# Designing a minibinder for a metallo-beta-lactamase domain protein

The target is a metallo-beta-lactamase domain-containing protein from Candidatus Woesearchaeota.

Target sequence: MKMAAEQISENVWKVNADSNIFIIRLKNLVIIDAGNAAYKDQIIKDINSIIDPSEVEAVIFTHLHYDHIGCFDLFSNARFYASKQEIKNLRDNALGTVLEPALAARISKMKLDDITGLGISEFEVINSPGHTAGSICIRYGNILFTGDTKFQNGYGRTDLPTSVPEKMDETLEMIEGIEYDILCPGHDY

Starting binder sequence: SKLGKEVEVFKQEVVNAEDGVIKEKKAGNLDKARNIKVIKALIGKAEALLKALKAQIGIEKNGDKLKAYKAMYDDVEALHEFLKDLLAKVQAA

Predicted structure:
Amino acid sequence: MKMAAEQISENVWKVNADSNIFIIRLKNLVIIDAGNAAYKDQIIKDINSIIDPSEVEAVIFTHLHYDHIGCFDLFSNARFYASKQEIKNLRDNALGTVLEPALAARISKMKLDDITGLGISEFEVINSPGHTAGSICIRYGNILFTGDTKFQNGYGRTDLPTSVPEKMDETLEMIEGIEYDILCPGHDY
Amino acid sequence: SKLGKEVEVFKQEVVNAEDGVIKEKKAGNLDKARNIKVIKALIGKAEALLKALKAQIGIEKNGDKLKAYKAMYDDVEALHEFLKDLLAKVQAA
């Protein structure tokens, strides 16, 4: 069956709608990124075909751009995680961190926990500054979730507010040294 | 629509106001009085837009336009609260 939802492995699913949302079933349900609100109706349909969003316990943001956090309110019972650096950037420059004014205002009021407190031993959190100063990758077994740092056929832009272009080459070199079989980027570019 | 255009201009003015505060703080020369005046004016504009949007929502019969006005109202309401927080930050600086 051809759907916007795709099974990546036995316990990992991808929802594609402008950006990618990844669903991981461990003991608990975990989401990596929350999509673009412009596609909210499609995202709701696709996520509900796989899981009940109210059962999600953790949402991890690879970074806080609007197209990766837009549907955060679907996950009413979740704790929300981002890197300490992205949280700092949100506090210091909310509009430049999110790139959509009203969403920036909304996300500034939510509780965001530092990713170092996640407590999921299956995940390796990797700082990947470049696209944003607080961007992260997540490694889960042979799968690497790269957000907007690395795509299948390219790399994230580094000319936005909170970008750190001077760090991107080092970040990409570090990623080249990571062993993985499956790349799960923030977009299917 | 005219009201939709006013909301978009307002959003840009809020972006410019925060950028101005950030730039002046970085330079070590935050002009508190000027920024307080600008932010208070934007708070007033937000309140006027909320009133206008509420009135338009009350009379709009087209379902798509009604949905759009409600979305604009929610956006301006979030930015109204953001501006009040920004004001408090500038006053405390």

All structures and effects described here are computed predictions, and none has been measured in a binding experiment.

## Mutant 1

Q: In the binder's first helix, V14 grazes target L95 and I22 rests against target N93. What do V14P and I22V do?

A: Predicted affinity is much lower, so the starting design remains the current lead. Both contacts persist, while binder E18 gains contact with target N93 and binder E81 forms a salt bridge with target K109. These contacts do not explain the drop, but proline lacks a backbone NH and may distort the helix.

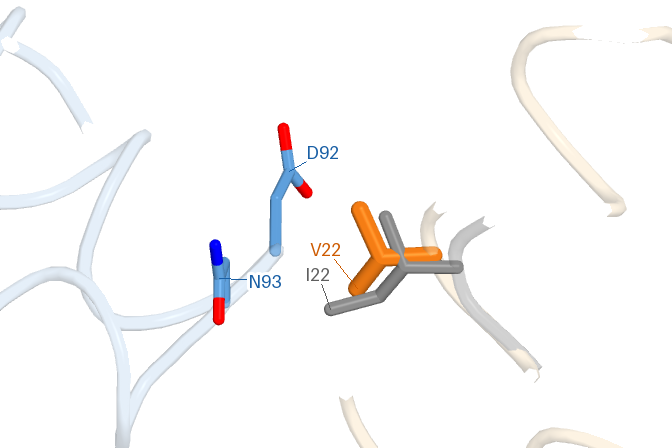
Binder I22V near target D92 and N93, with the old side chain gray, the new one orange and target residues blue. Only one of the repeated predictions is pictured each time, with dashes for its possible hydrogen bonds; the text goes by what most predictions agree on, which may be fewer bonds.

## Mutant 2

Q: Binder I22 meets target N93, while D75 in the third helix touches target A102 and forms a salt bridge with target R106. How do I22L and D75H fare?

A: The pair is expected to reduce affinity sharply, and no reliable binding pose emerges. Mostly neutral histidine is probably a poor replacement for a carboxylate facing arginine, though leucine's different branching could also matter.

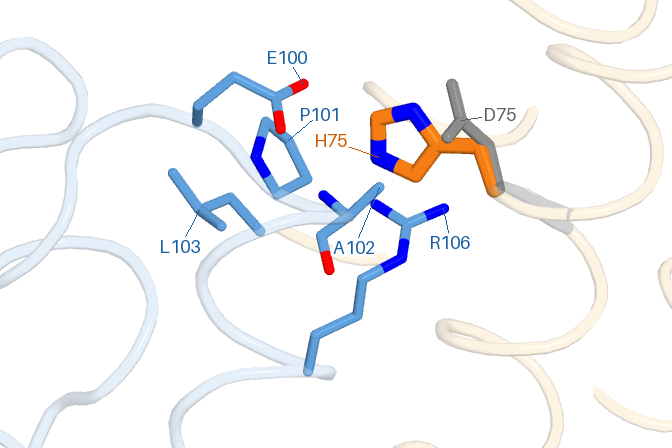
D75H overlaid on the lead's pose, near target A102 and R106.

## Mutant 3

Q: Binder K11 brushes target E100 and P101, and binder A78 lightly touches target A102, A105 and R106. What follows from K11V and A78M?

A: Predicted affinity is far lower, with the binder's placement uncertain. Valine removes a positive charge near the target's glutamate, and methionine may be too long for the space against the target helix.

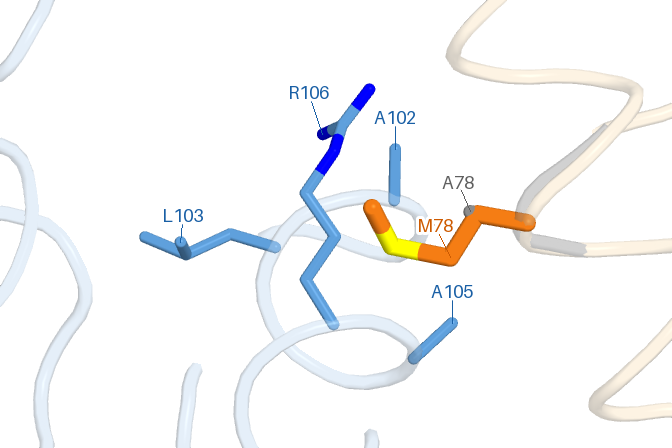
A78M overlaid on the lead's pose, near target A102, A105 and R106.

## Mutant 4

Q: Binder E18 lies against target L95 and hydrogen-bonds to its backbone, while A78 sits near target A102, A105 and R106. What about E18N with A78K?

A: This mutant is expected to reduce affinity greatly and yields no dependable pose. The shorter asparagine may not reach L95, and lysine would bring bulk and a like charge close to R106.

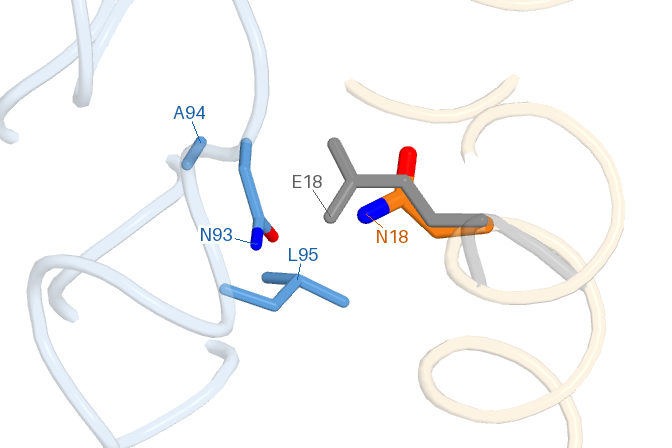
E18N overlaid on the lead's pose, near target N93, A94 and L95.

## Mutant 5

Q: In the binder's third helix, D74 skims target R106 and F82 nestles against target A94, L95 and A105. What is the effect of D74K and F82M?

A: Predicted affinity is much lower, and the complex cannot be modelled with confidence. Lysine could repel R106, while flexible methionine may cover the nonpolar patch less well than a flat ring.

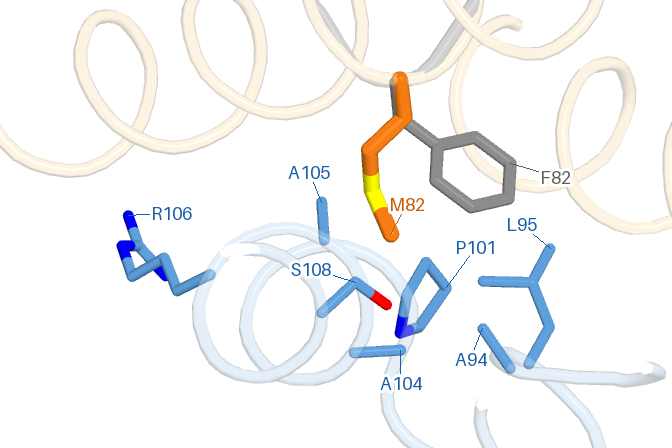
F82M overlaid on the lead's pose, near target A94, L95 and A105.

## Mutant 6

Q: Binder K11 is at the edge of target E100 and P101, and A78 just reaches target A102, A105 and R106. How do K11N and A78L compare with the current lead?

A: They are expected to reduce affinity substantially, leaving the pose unresolved. Again a charge is lost at 11 and bulk is added at 78, so either could be responsible. Alanine's light contact need not mean there is room to spare.

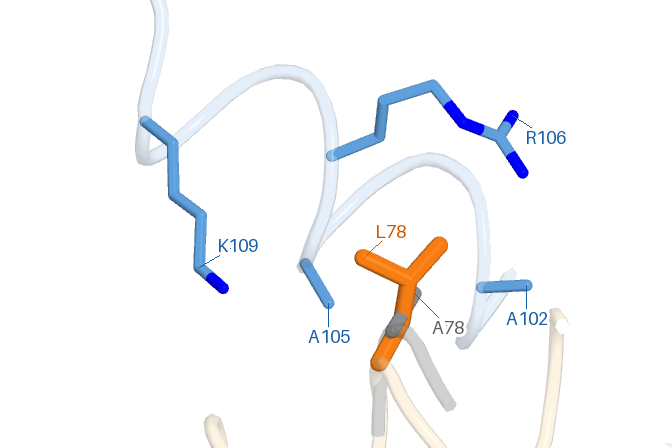
A78L near target A102, A105, R106 and K109.

## Mutant 7

Q: Binder E18 touches target L95 and hydrogen-bonds to its backbone, while E81 glances off target K109. What happens with E18H and E81D?

A: Predicted affinity is higher, and this mutant becomes the current lead. H18 gives up the hydrogen bond but lies against both target N93 and L95, while D81 keeps a faint contact with K109. The ring plausibly covers this surface better, although the two substitutions are not tested separately.

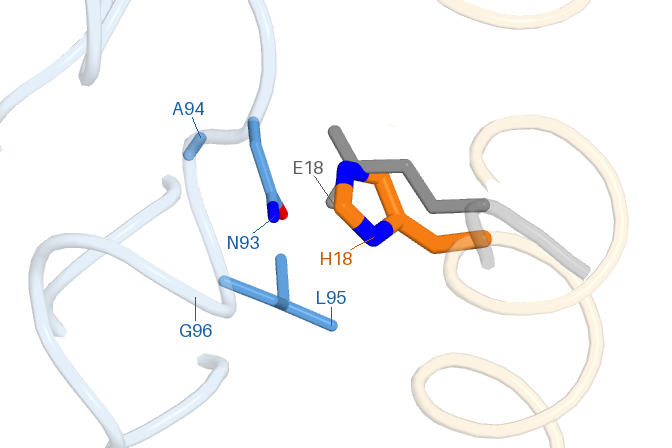
E18H near target N93, A94, L95 and G96.

## Mutant 8

Q: In the current lead, L79 presses against target P101 and A102, and K89 only grazes target R91. What do L79T and K89Y bring?

A: A large reduction in affinity is expected, with no trustworthy pose. Threonine is smaller, more polar and less helix-friendly than leucine, so it probably suits this nonpolar spot poorly. Tyrosine's share is unknown.

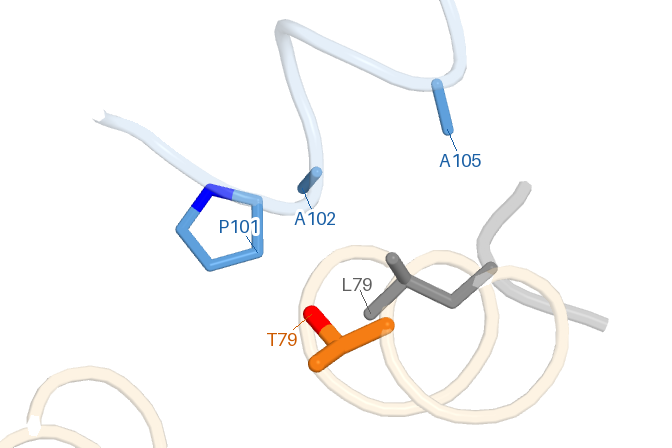
L79T near target P101, A102 and A105.

## Mutant 9

Q: Binder K11 makes slight contact with target E100 and P101, as does binder D81 with target K109. What comes of K11R and D81A?

A: Predicted affinity is far lower, and the binder has no well-defined placement. Such light contacts do not readily explain so large a change. Arginine keeps the charge but may fit differently, and alanine removes a possible attraction to K109.

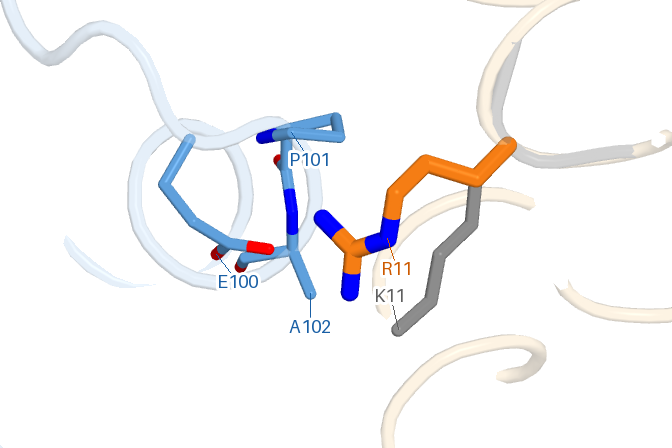
K11R overlaid on the lead's pose, near target E100, P101 and A102.

## Mutant 10

Q: Binder V14 just reaches target L95, and I22 sits against target N93. How does the current lead respond to V14F and I22V?

A: The pair is expected to enhance affinity, and the new current lead carries both along with H18 and D81. F14 settles against target P101, V22 keeps the N93 contact, and binder F82 trades target L95 for S108. Aromatic rings often stack well on proline, which may explain the gain. I22V also appeared in mutant 1, pointing to P14 as the likelier problem there.

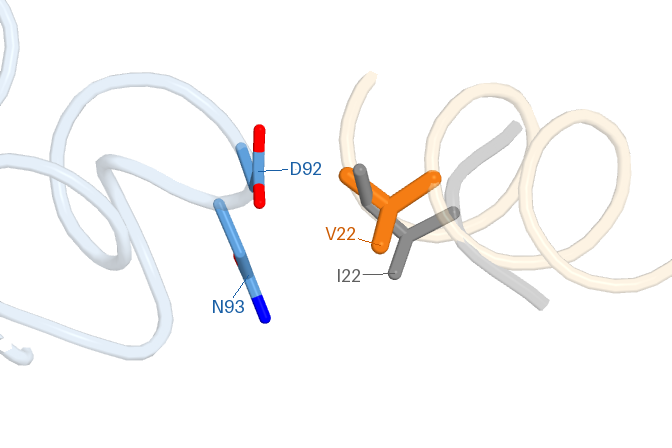
I22V near target D92 and N93.

## Mutant 11

Q: Binder H18 lies across target N93 and L95, and V22 also touches N93. What do H18E and V22F do?

A: Predicted affinity is much lower. E18 contacts only L95, F22 finds no steady partner, and binder F82 loses target A94 and S108. With both positions off N93, the binder may shift enough to loosen its third helix too.

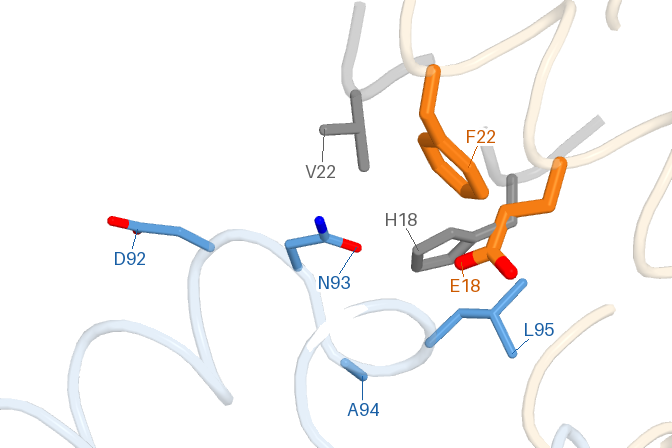
H18E and V22F near target D92, N93, A94 and L95.

## Mutant 12

Q: Binder A78 skims target A102, A105 and R106, while F82 now rests on target A94, A105 and S108. How do A78V and F82M fare?

A: They are expected to reduce affinity steeply, and no convincing pose is found. Even valine may crowd position 78, and methionine again removes the ring at 82. Their effects cannot be separated.

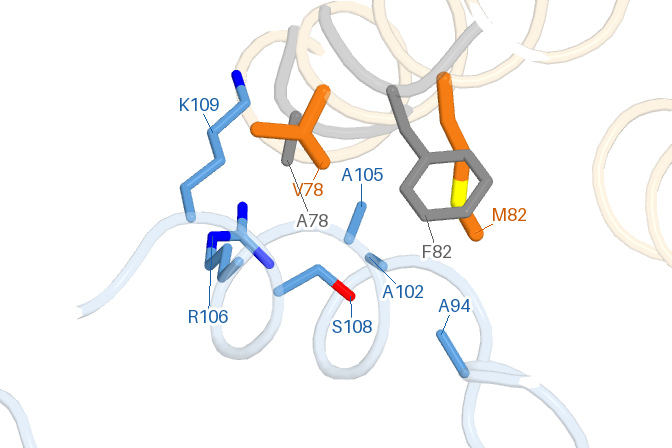
F82M and A78V near target A94, A102, A105, R106 and S108.

## Mutant 13

Q: Binder H18 covers target N93 and L95, and D74 now shares a backbone hydrogen bond with target R106. What follows from H18K and D74H?

A: Predicted affinity is far lower, with the binding arrangement in doubt. Lysine lacks histidine's flat face, and histidine at 74 gives up a negative charge near R106. Both changes could contribute.

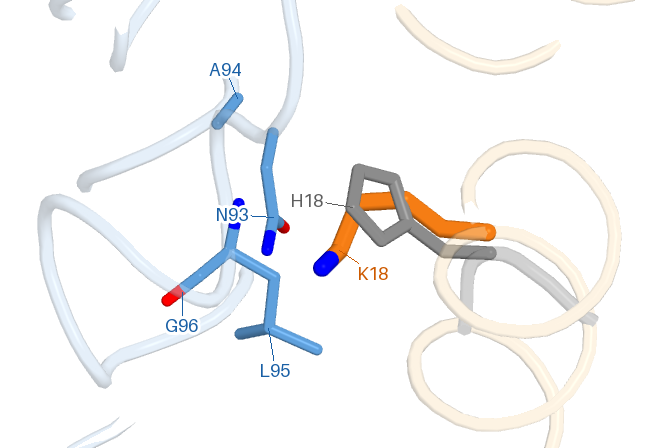
H18K overlaid on the lead's pose, near target N93, A94 and L95.

## Mutant 14

Q: Binder D74 has its backbone hydrogen bond with target R106, and F82 contacts target A94, A105 and S108. What about D74G with F82L?

A: This mutant is expected to reduce affinity greatly and has no reliable pose. Glycine removes the charge and may loosen the helix. Leucine, like methionine, is hydrophobic but may not fill the ring's place.

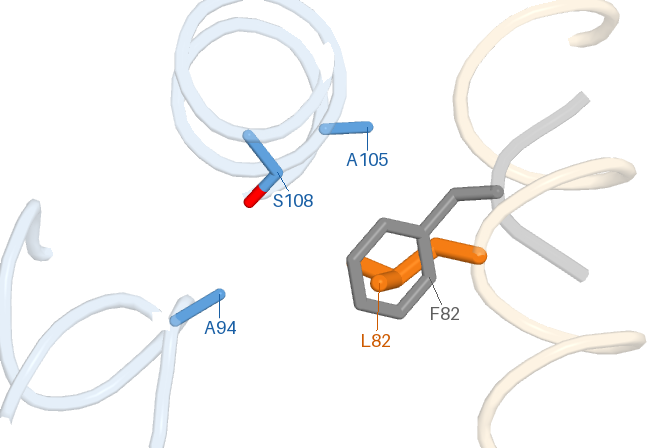
F82L near target A94, A105 and S108.

## Mutant 15

Q: Binder V15 leans on target L95, and D81 brushes target K109. What is the effect of V15Q and D81A?

A: Predicted affinity is lower, though Q15 and A81 keep the same contacts. A polar amide may suit the target's leucine less well than valine does, and the lost charge near K109 could add to the cost.

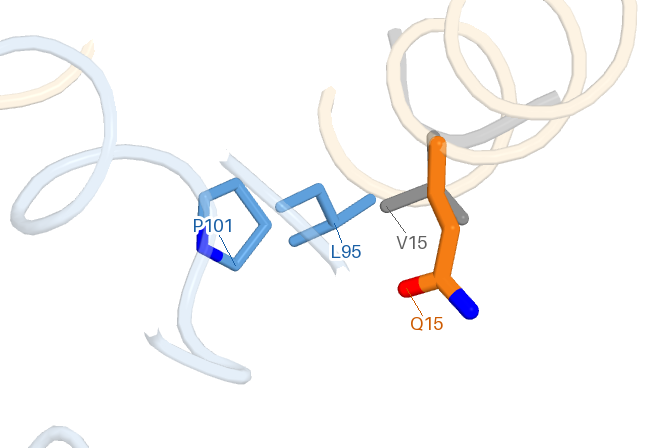
V15Q near target L95 and P101.

## Mutant 16

Q: Binder V15 sits against target L95, which binder D19 only grazes. What happens with V15H and D19V?

A: The pair is expected to reduce affinity. H15 still meets L95 and V19 remains marginal, so the contacts offer little explanation. As with glutamine, a larger, more polar residue at 15 may be a poorer match.

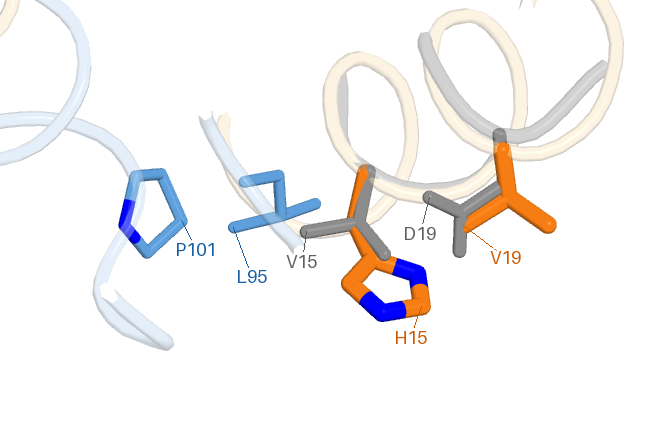
V15H and D19V near target L95 and P101.

## Mutant 17

Q: Binder K11 lightly touches target E100, and L79 lies against target P101 and A102. What do K11R and L79Q bring?

A: Predicted affinity is much lower, and the pose is uncertain. Glutamine, like threonine, puts a polar group against a nonpolar surface. However, K11R was also in mutant 9 and may share the responsibility.

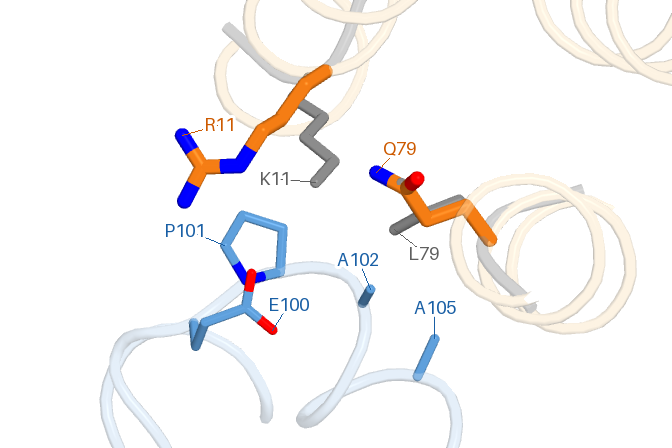
L79Q and K11R near target E100, P101, A102 and A105.

## Mutant 18

Q: Binder F14 rests on target P101, and V22 on target N93. How do F14A and V22T compare with the current lead?

A: A large reduction in affinity is expected, without a dependable pose. Alanine probably leaves P101 less covered. Yet earlier leads managed with valine at 14, so the more polar threonine at 22 may matter too.

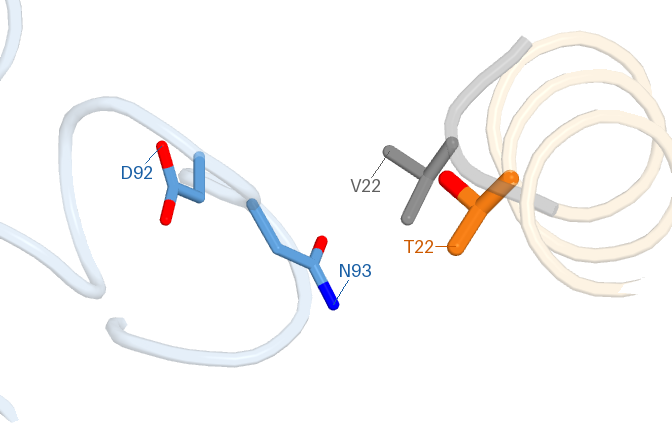
V22T near target D92 and N93.

## What the target wants

The best design is mutant 10, which carries V14F, E18H, I22V and E81D. Its predicted affinity is much higher than the starting design's, and its interface is modelled with confidence.

Final binder sequence: SKLGKEVEVFKQEFVNAHDGVVKEKKAGNLDKARNIKVIKALIGKAEALLKALKAQIGIEKNGDKLKAYKAMYDDVEALHDFLKDLLAKVQAA

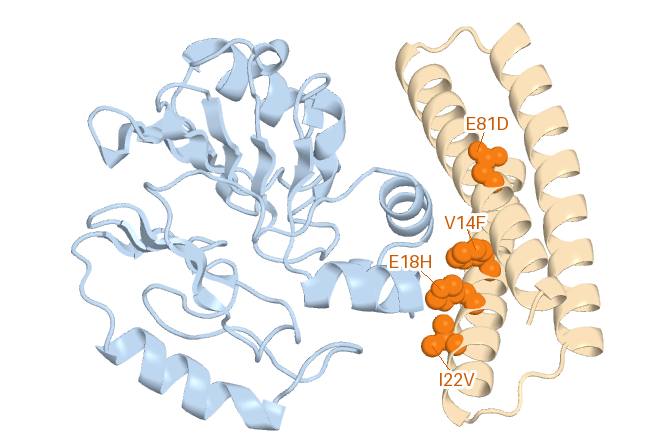
The final complex, with the target pale blue, the binder pale orange and the side chains that differ from the start as orange spheres.

Because substitutions came in pairs, the preferences at single positions are inferences. On the binder's first helix, the predictions favor an aromatic ring at 14 against target P101 and a compact hydrophobic residue at 15 against target L95. They also favor histidine at 18 across target N93 and L95, and a small branched residue such as valine at 22 beside N93.

On the third helix, they favor leucine at 79 against target P101 and A102, phenylalanine at 82 against target A94, A105 and S108, and a small alanine at 78. Charged residues complete the modelled interface: binder D75 forms a salt bridge with target R106, binder D74 shares a backbone hydrogen bond with that arginine, and binder K67 pairs with target D41. The predictions also support keeping binder K11 near target E100 and an acidic residue at 81 near target K109.

They argue against proline at 14, bulk at 78, a large ring at 22, polar residues at 15 or 79, losing the ring at 82, and removing or reversing the negative charges near target R106.